Substitutions in a minibinder against a DUF2203 protein

A phenylalanine on one helix of the target, a DUF2203 domain-containing protein from Actinomycetota, presents its ring to the binder. Leucines and arginines continue the site along that helix, with a second helix, a strand and several loops nearby. All structures and binding outcomes here are computed predictions, and none comes from an assay.

Target sequence: MRHSRHYSLEEANDSIAWVEECLGRLRTAKSSLGDKEAREALSEATPTNGGGEPGKVVSEAFLELRSALVDLREREIVLRDLDRGLVDFPSLSGDEEIYLCWEEGEIEIGFWHDLETGFDGRRPLEDG

Starting binder, 92 residues: DLARIHRAIARLSFSDEVKRNAADFIDLIVDLDQENYLPPSAPPGAESVPEKIVDLFGDALYNLTDSEEDKRLLREIVRRTKQLMRRRRAAQ

Predicted structure:
């Protein structure tokens, strides 16, 4: 099996609120790296090899991005697409490892796919 | 090959703190790619979330420097990191 942790449907649904918060942390960090405020800080500072305020802002965003990615990894939640908010939870169907598939905006998990097919081939849970 | 990427980071003209954080970040993102890889059904040319984050990393540092050597090194770091990720995926 690819994963050491496997979610029941109930466990994965209980994790949705945490995943939504984590996606917010990731998006905030991503925005800090590319946003207008970071560019303006850079244009006001003499290039100082990243040791000044602009370098600190970028370093802090990387640390936050790292922290959120580590949190997902420790829970074995697979981030497939940050912009869409697409995640997979490792689960079991009998002895077979599968993914419970959730896209941000869905009230609860209603789909799954095997390790080979991904989102585009996901199936309703009543079939699996 | 990770050693080549770390040597390139060490040559950047950023502060020691920034370079240390960059090296640690690269180590993490390479490991994450092994855990969050693309499914076999992914379209040709699709990039993983870790690969997209490597681009974000490179762009952020590229915009912090006026040094042409730093810019050259950053392009090398991004290219080598993605190559390493793809080679490790292919070996699995």
């Amino acid at each position: 099996m690819r994963h050491s942790r496997h979610y029941s449907l109930e466990e994965a649904n209980d994790s949705i609120a945490w995943v939504e918060e984590c996606l917010g942390r990731l998006r905030t960090a991503k925005s800090s790296l590319g946003d207008k405020e970071a560019r303006e800080a850079l244009s006001e500072a003499t290039p100082t090899n990243g040791g000044g305020e602009p370098g600190k802002v970028v370093s802090e965003a990387f640390l936050e991005l790292r922290s959120a990615l580590v949190d997902l990894r420790e829970r074995e939640i697979v981030l497939r697409d940050l912009d869409r908010g697409l995640v997979d939870f490792p689960s079991l169907s009998g002895d077979e490892e599968i993914y419970l598939c959730w896209e941000e905006g869905e009230i609860e998990i209603g789909f799954w796919h095997d390790l080979e097919t991904g989102f585009d081939g996901r199936r309703p849970l009543e079939d699996g | 090959d990770l050693a080549r990427i770390h040597r390139a980071i060490a040559r950047l003209s950023f502060s020691d703190e920034v370079k240390r954080n960059a090296a640690d970040f690269i180590d993490l993102i390479v490991d994450l790619d092994q855990e969050n890889y693309l499914p076999p059904s992914a379209p040709p040319g699709a990039e993983s979330v870790p690969e997209k984050i490597v681009d974000l990393f490179g762009d952020a540092l590229y915009n912090l420097t006026d040094s042409e050597e730093d810019k050259r090194l950053l392009r090398e770091i991004v290219r080598r990191t993605k190559q390493l990720m793809r080679r490790r995926r292919a070996a699995q």

The binder meets the site mainly through helices 2 and 3 and the loop between them. Each round alters the template, meaning the best design so far, and is compared with it. Substitutions carry forward only when the variant improves on the template.

1. The N63Y variant is predicted to keep its affinity. On binder helix 3, N63 has no steady contact with the target, whereas the tyrosine reaches target K36. The added contact brings no evident gain, and the starting design remains the template.

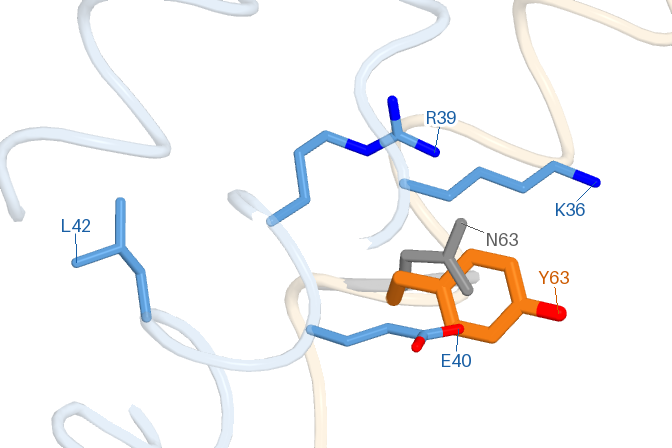
N63Y is shown with the old side chain in gray, the new one in orange and target K36, R39, E40 and L42 in blue. In every panel, a dashed line is a polar contact in that particular model; some don't hold up in repeat predictions, and the text doesn't count them.

2. Applied together, D24S and L56F are predicted to be neutral for binding. On helix 2, the serine hydrogen-bonds to target R66, which the aspartate only grazes. On helix 3, the phenylalanine keeps the leucine's contact with target K30 but loses target L33. The effects may cancel, or both may be small.

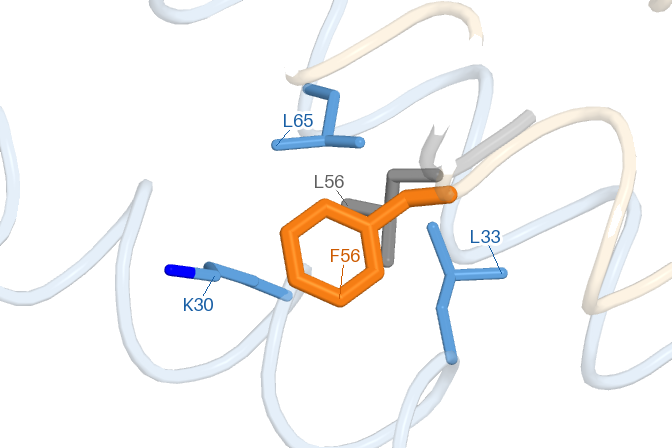
L56F is shown with target K30, L33 and L65.

3. With P40D installed, the design is expected to be an equivalent binder. The loop proline rests against target E116. The aspartate keeps that contact and forms a salt bridge with target R2, but its negative charge lies close to that of E116, which may offset the attraction.

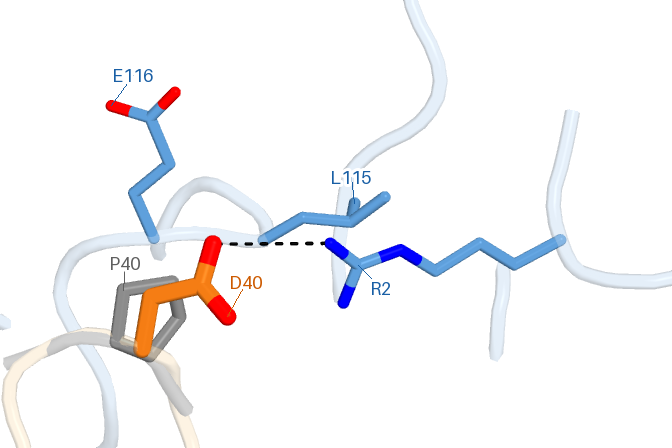
P40D is shown with target R2, L115 and E116.

4. According to the prediction, the variant with D31W and V49I binds far worse than the template. On helix 2, the tryptophan lies against target R73, which the aspartate hardly reaches. On helix 3, the isoleucine keeps the valine's contacts with target L79 and R80 and adds D81. These contacts do not explain the loss, and neither substitution can be blamed alone.

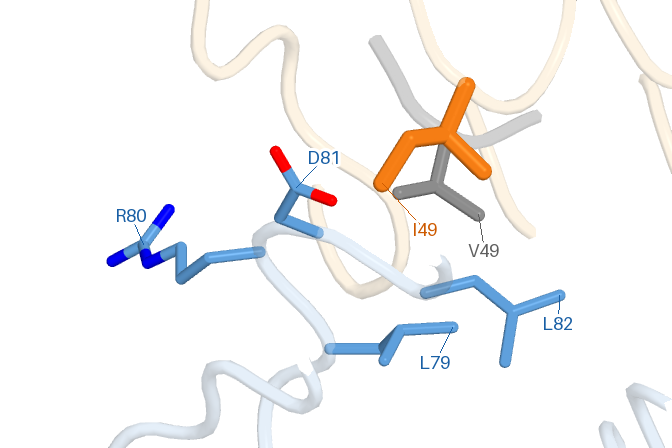
V49I is shown with target L79, R80, D81 and L82.

5. Introducing L56Y and L64F leaves the computed affinity about the same. Both put rings on helix 3. The tyrosine holds target K30 but gives up L33, while the phenylalanine adds target R39 to the existing contacts with P54 and V58. The extra bulk brings no net benefit.

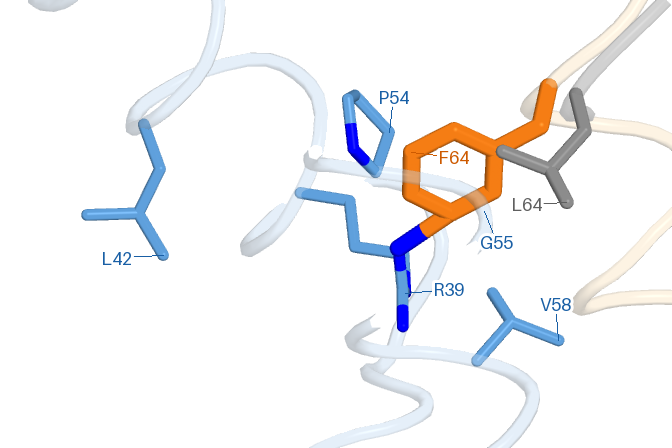
L64F is shown with target R39, L42, P54, G55 and V58.

6. The V49K variant loses predicted affinity. The valine sits against L79 and R80 on the target strand, but the lysine finds no steady partner. Binder F25 shifts from target R66 to F62, which binder A22 also reaches, and the binder loop loses hydrogen bonds to target R80 and T117. A long, positive side chain probably suits neither the leucine nor the arginine of this strand.

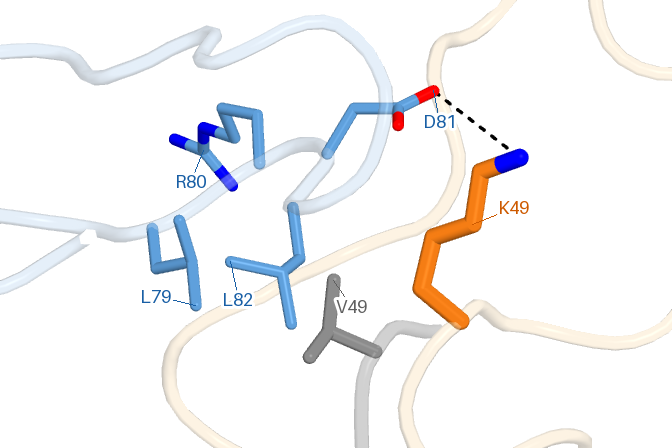
V49K is shown with target L79, R80, D81 and L82.

7. Together, F25M and I53E are predicted to be detrimental to binding. On helix 2, the methionine retains the contacts with target L65 and R66. On helix 3, the glutamate loses the isoleucine's contact with target L69 and only brushes L65 and L82. Contacts with target R73, E116 and T117 also drop away. Placing a charge among leucines is a plausible cause, although neither substitution is tested alone.

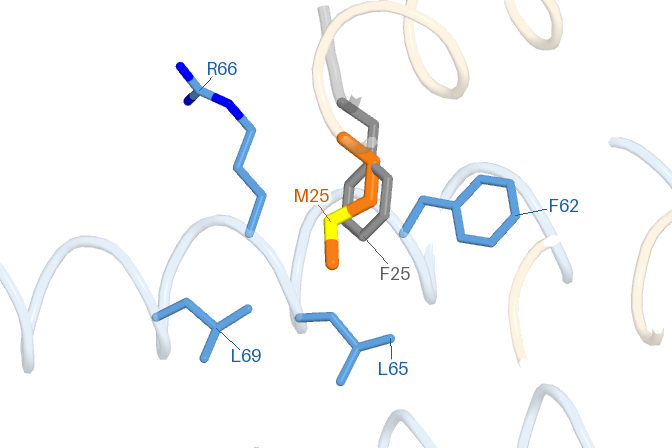
F25M is shown with target F62, L65, R66 and L69.

8. With Y37P and F57M installed, the design is predicted to be a far superior binder, and it becomes the template. Like the tyrosine, the proline touches target R2 and makes a backbone hydrogen bond to R80. The methionine, on helix 3, takes over the contact with target F62. Elsewhere, binder L28 replaces binder E35 against target R73, and binder P39 reaches target G118. Proline may stiffen the loop, and flexible methionine may fit the target's ring better, but the gain can be credited only to the pair.

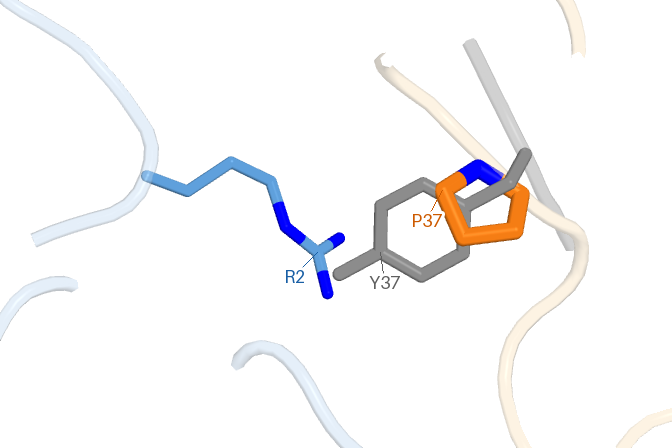
Y37P is shown with target R2.

9. In the prediction, the F25Y variant binds worse than the new template. The phenylalanine contacts target L65 and R66, while the tyrosine keeps only L65. The added hydroxyl may be too bulky or too polar for this part of the interface.

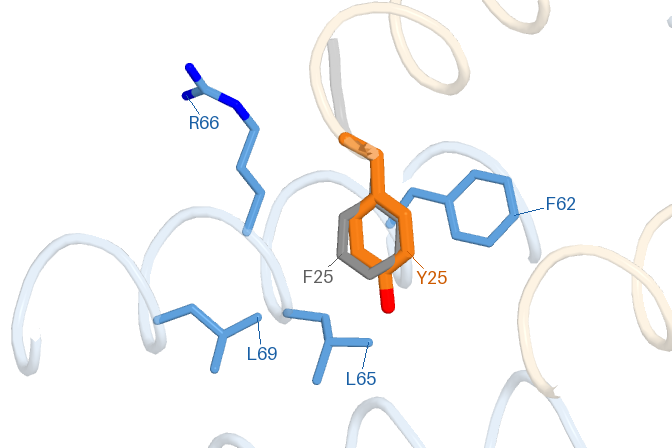
F25Y is shown with target F62, L65, R66 and L69.

10. Introducing D31G leaves the modelled affinity essentially unchanged. The aspartate only skims target R73, and the glycine has no steady contact, so the original side chain appears to contribute little.

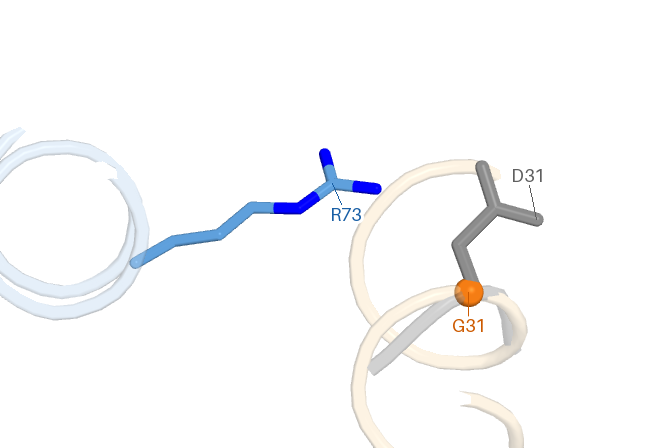
D31G is shown with target R73.

11. The variant with A8L and L28F keeps its predicted affinity. Position 8, on helix 1, has no steady target contact with either side chain. On helix 2, the phenylalanine keeps target R66, L69 and V70 but loses R73. Binder F25 gains target F62 as binder L61 loses it, and contacts with target L63 and G118 lapse, all with little net effect.

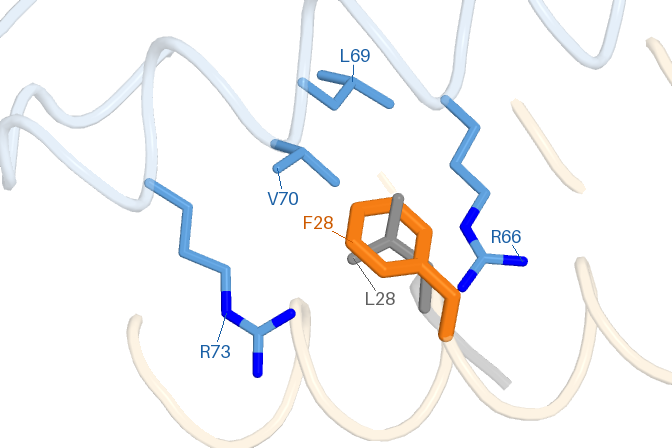
L28F is shown with target R66, L69, V70 and R73.

12. Applied alone, L28F is predicted to be neutral for binding. The ring again covers target R66, L69 and V70 without the leucine's contact with R73, and binder N21 again leaves target L63. This suggests that A8L masks no real effect in the previous round.

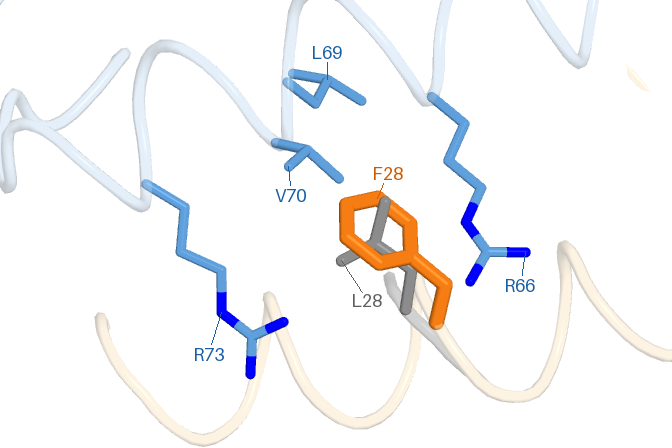
L28F is shown beside target R66, L69, V70 and R73.

13. With N36E installed, the design is expected to be an inferior binder. This loop position rests on target V78 both before and after, so the contacts do not account for the decline. One possibility is that a charge is costly beside that nonpolar side chain.

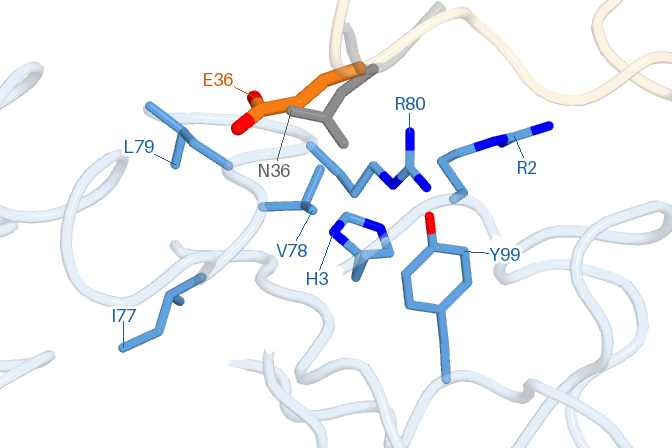
N36E is shown with target R2, H3, I77, V78, L79, R80 and Y99.

14. According to the prediction, the L32D variant binds far worse than the template. The leucine, on helix 2, nestles against target L69 and R73. The aspartate loses L69 and scarcely meets R73, despite their opposite charges. Binder L28 also loses target R73, and binder P39 loses target G118. The arginine seems to serve here as a packing surface more than as a charge partner.

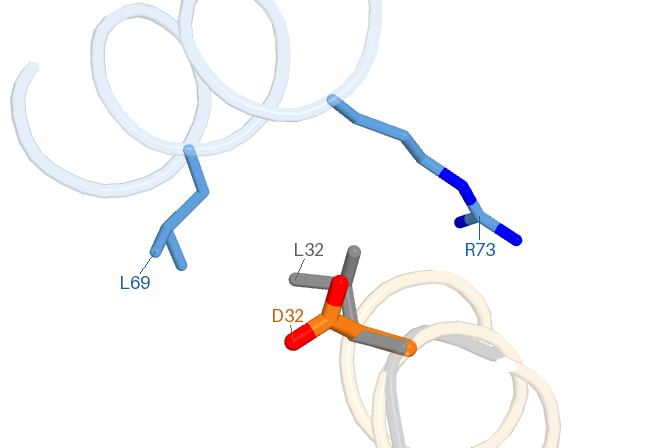
L32D is shown with target L69 and R73.

15. Introducing F25L increases the predicted affinity, and this variant becomes the template. The leucine keeps target L65 and R66 and adds F62. Earlier in helix 2, binder E17 and V18 now touch target S59, and binder N21 hydrogen-bonds to its backbone. The compact side chain may let the two helices settle closer together.

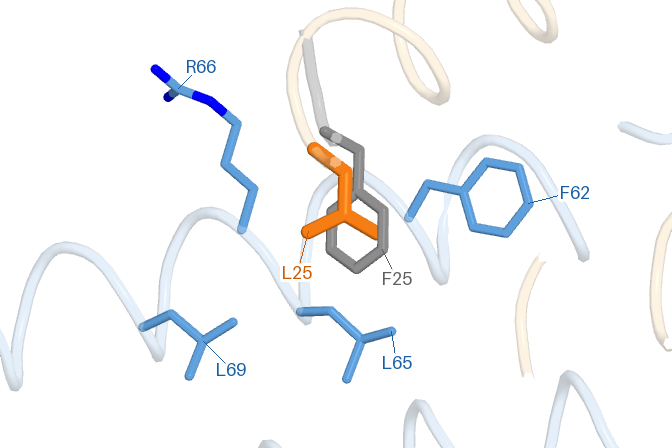
F25L is shown with target F62, L65, R66 and L69.

16. The L28I variant keeps its computed affinity. The isoleucine holds target R66, V70 and R73 but not L69. Binder E17 gains a hydrogen bond to target S59 and binder D31 a salt bridge with target R73, while binder D24 loses its backbone hydrogen bond to target R66. The exchanges appear to balance.

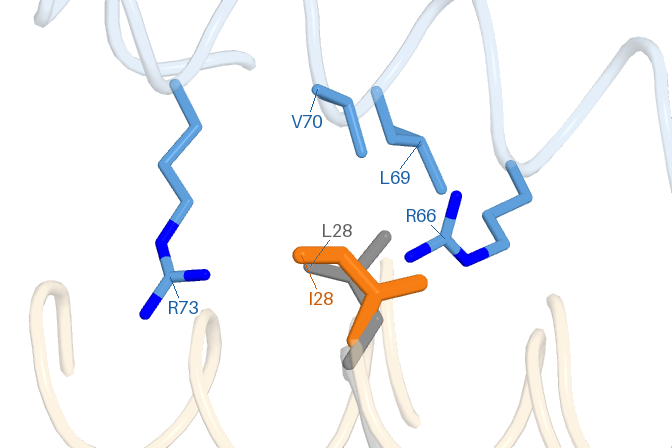
L28I is shown with target R66, L69, V70 and R73.

17. Applied to the template, N36Q is predicted to be neutral for binding. Glutamine lies against target V78 as asparagine does. It is about the size of glutamate, which points to charge as the difficulty in round 13, although the templates differ.

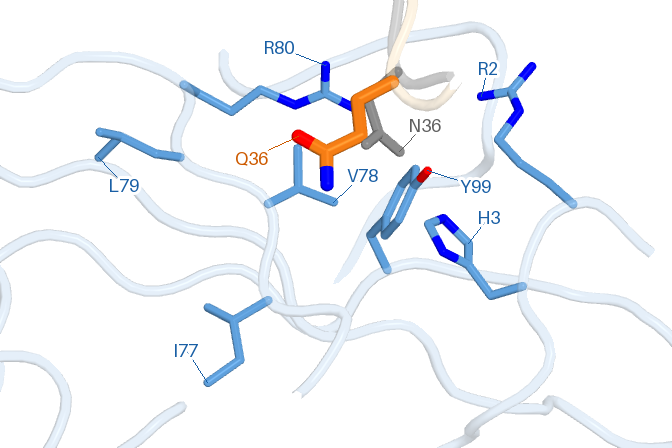
N36Q is shown with target R2, H3, I77, V78, L79, R80 and Y99.

18. With L28F and P50Q installed, the design is expected to be an equivalent binder. Here the phenylalanine retains the leucine's contacts with target R66, L69, V70 and R73. On helix 3, the proline has no steady contact and the glutamine just reaches target L79. Binder E17 gains a hydrogen bond to target S59 and binder E35 leans on target R73, without evident benefit.

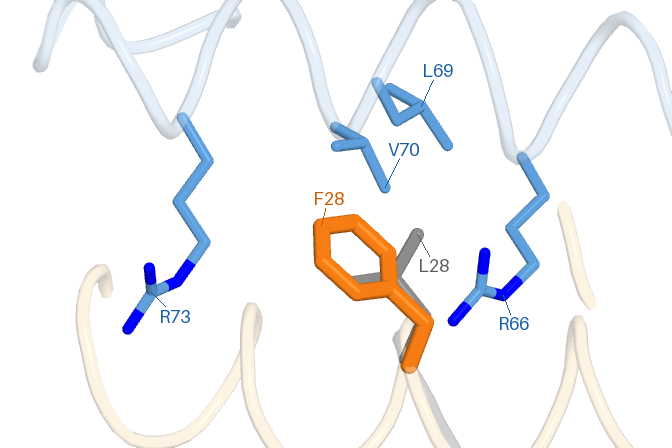
L28F is shown against target R66, L69, V70 and R73.

The best design overall is the template from round 15. It carries F25L, Y37P and F57M and is predicted to bind far better than the start.

Final sequence: DLARIHRAIARLSFSDEVKRNAADLIDLIVDLDQENPLPPSAPPGAESVPEKIVDLMGDALYNLTDSEEDKRLLREIVRRTKQLMRRRRAAQ

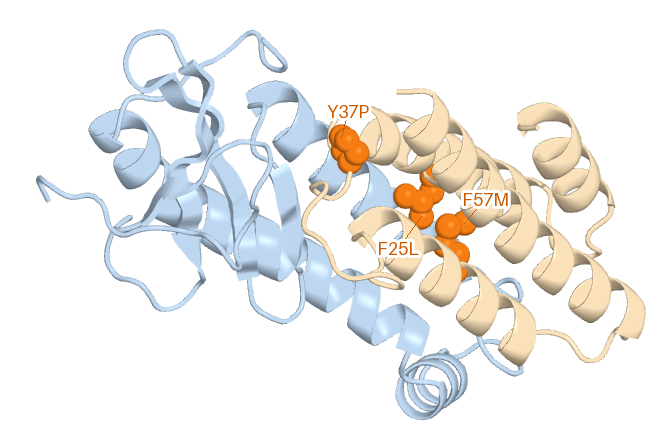
The final complex has the target in pale blue and the binder in pale orange, with the side chains from F25L, Y37P and F57M as orange spheres.

The predictions favor nonpolar cover along the target helix from F62 to R73. Binder A22, L25, M57 and L61 gather around target F62, while binder L28 and L32 cover target L69 and R73. At binder position 25, leucine is preferred to phenylalanine, and phenylalanine to tyrosine. Position 32 favors keeping its leucine, whereas position 28 accepts leucine, isoleucine or phenylalanine.

Toward the target's strand and loops, the predictions favor valine at binder position 49, an uncharged amide at 36, and proline at 37 in combination with methionine at 57. Larger aromatic side chains at 56, 63 and 64 show no advantage in the variants tried.

The main thing to avoid is a new charge where the binder meets nonpolar surface, as at positions 32, 36, 49 and possibly 53, even with a target arginine nearby. The pairing of D31W with V49I is also strongly disfavored, a reminder that added contacts need not mean better predicted binding.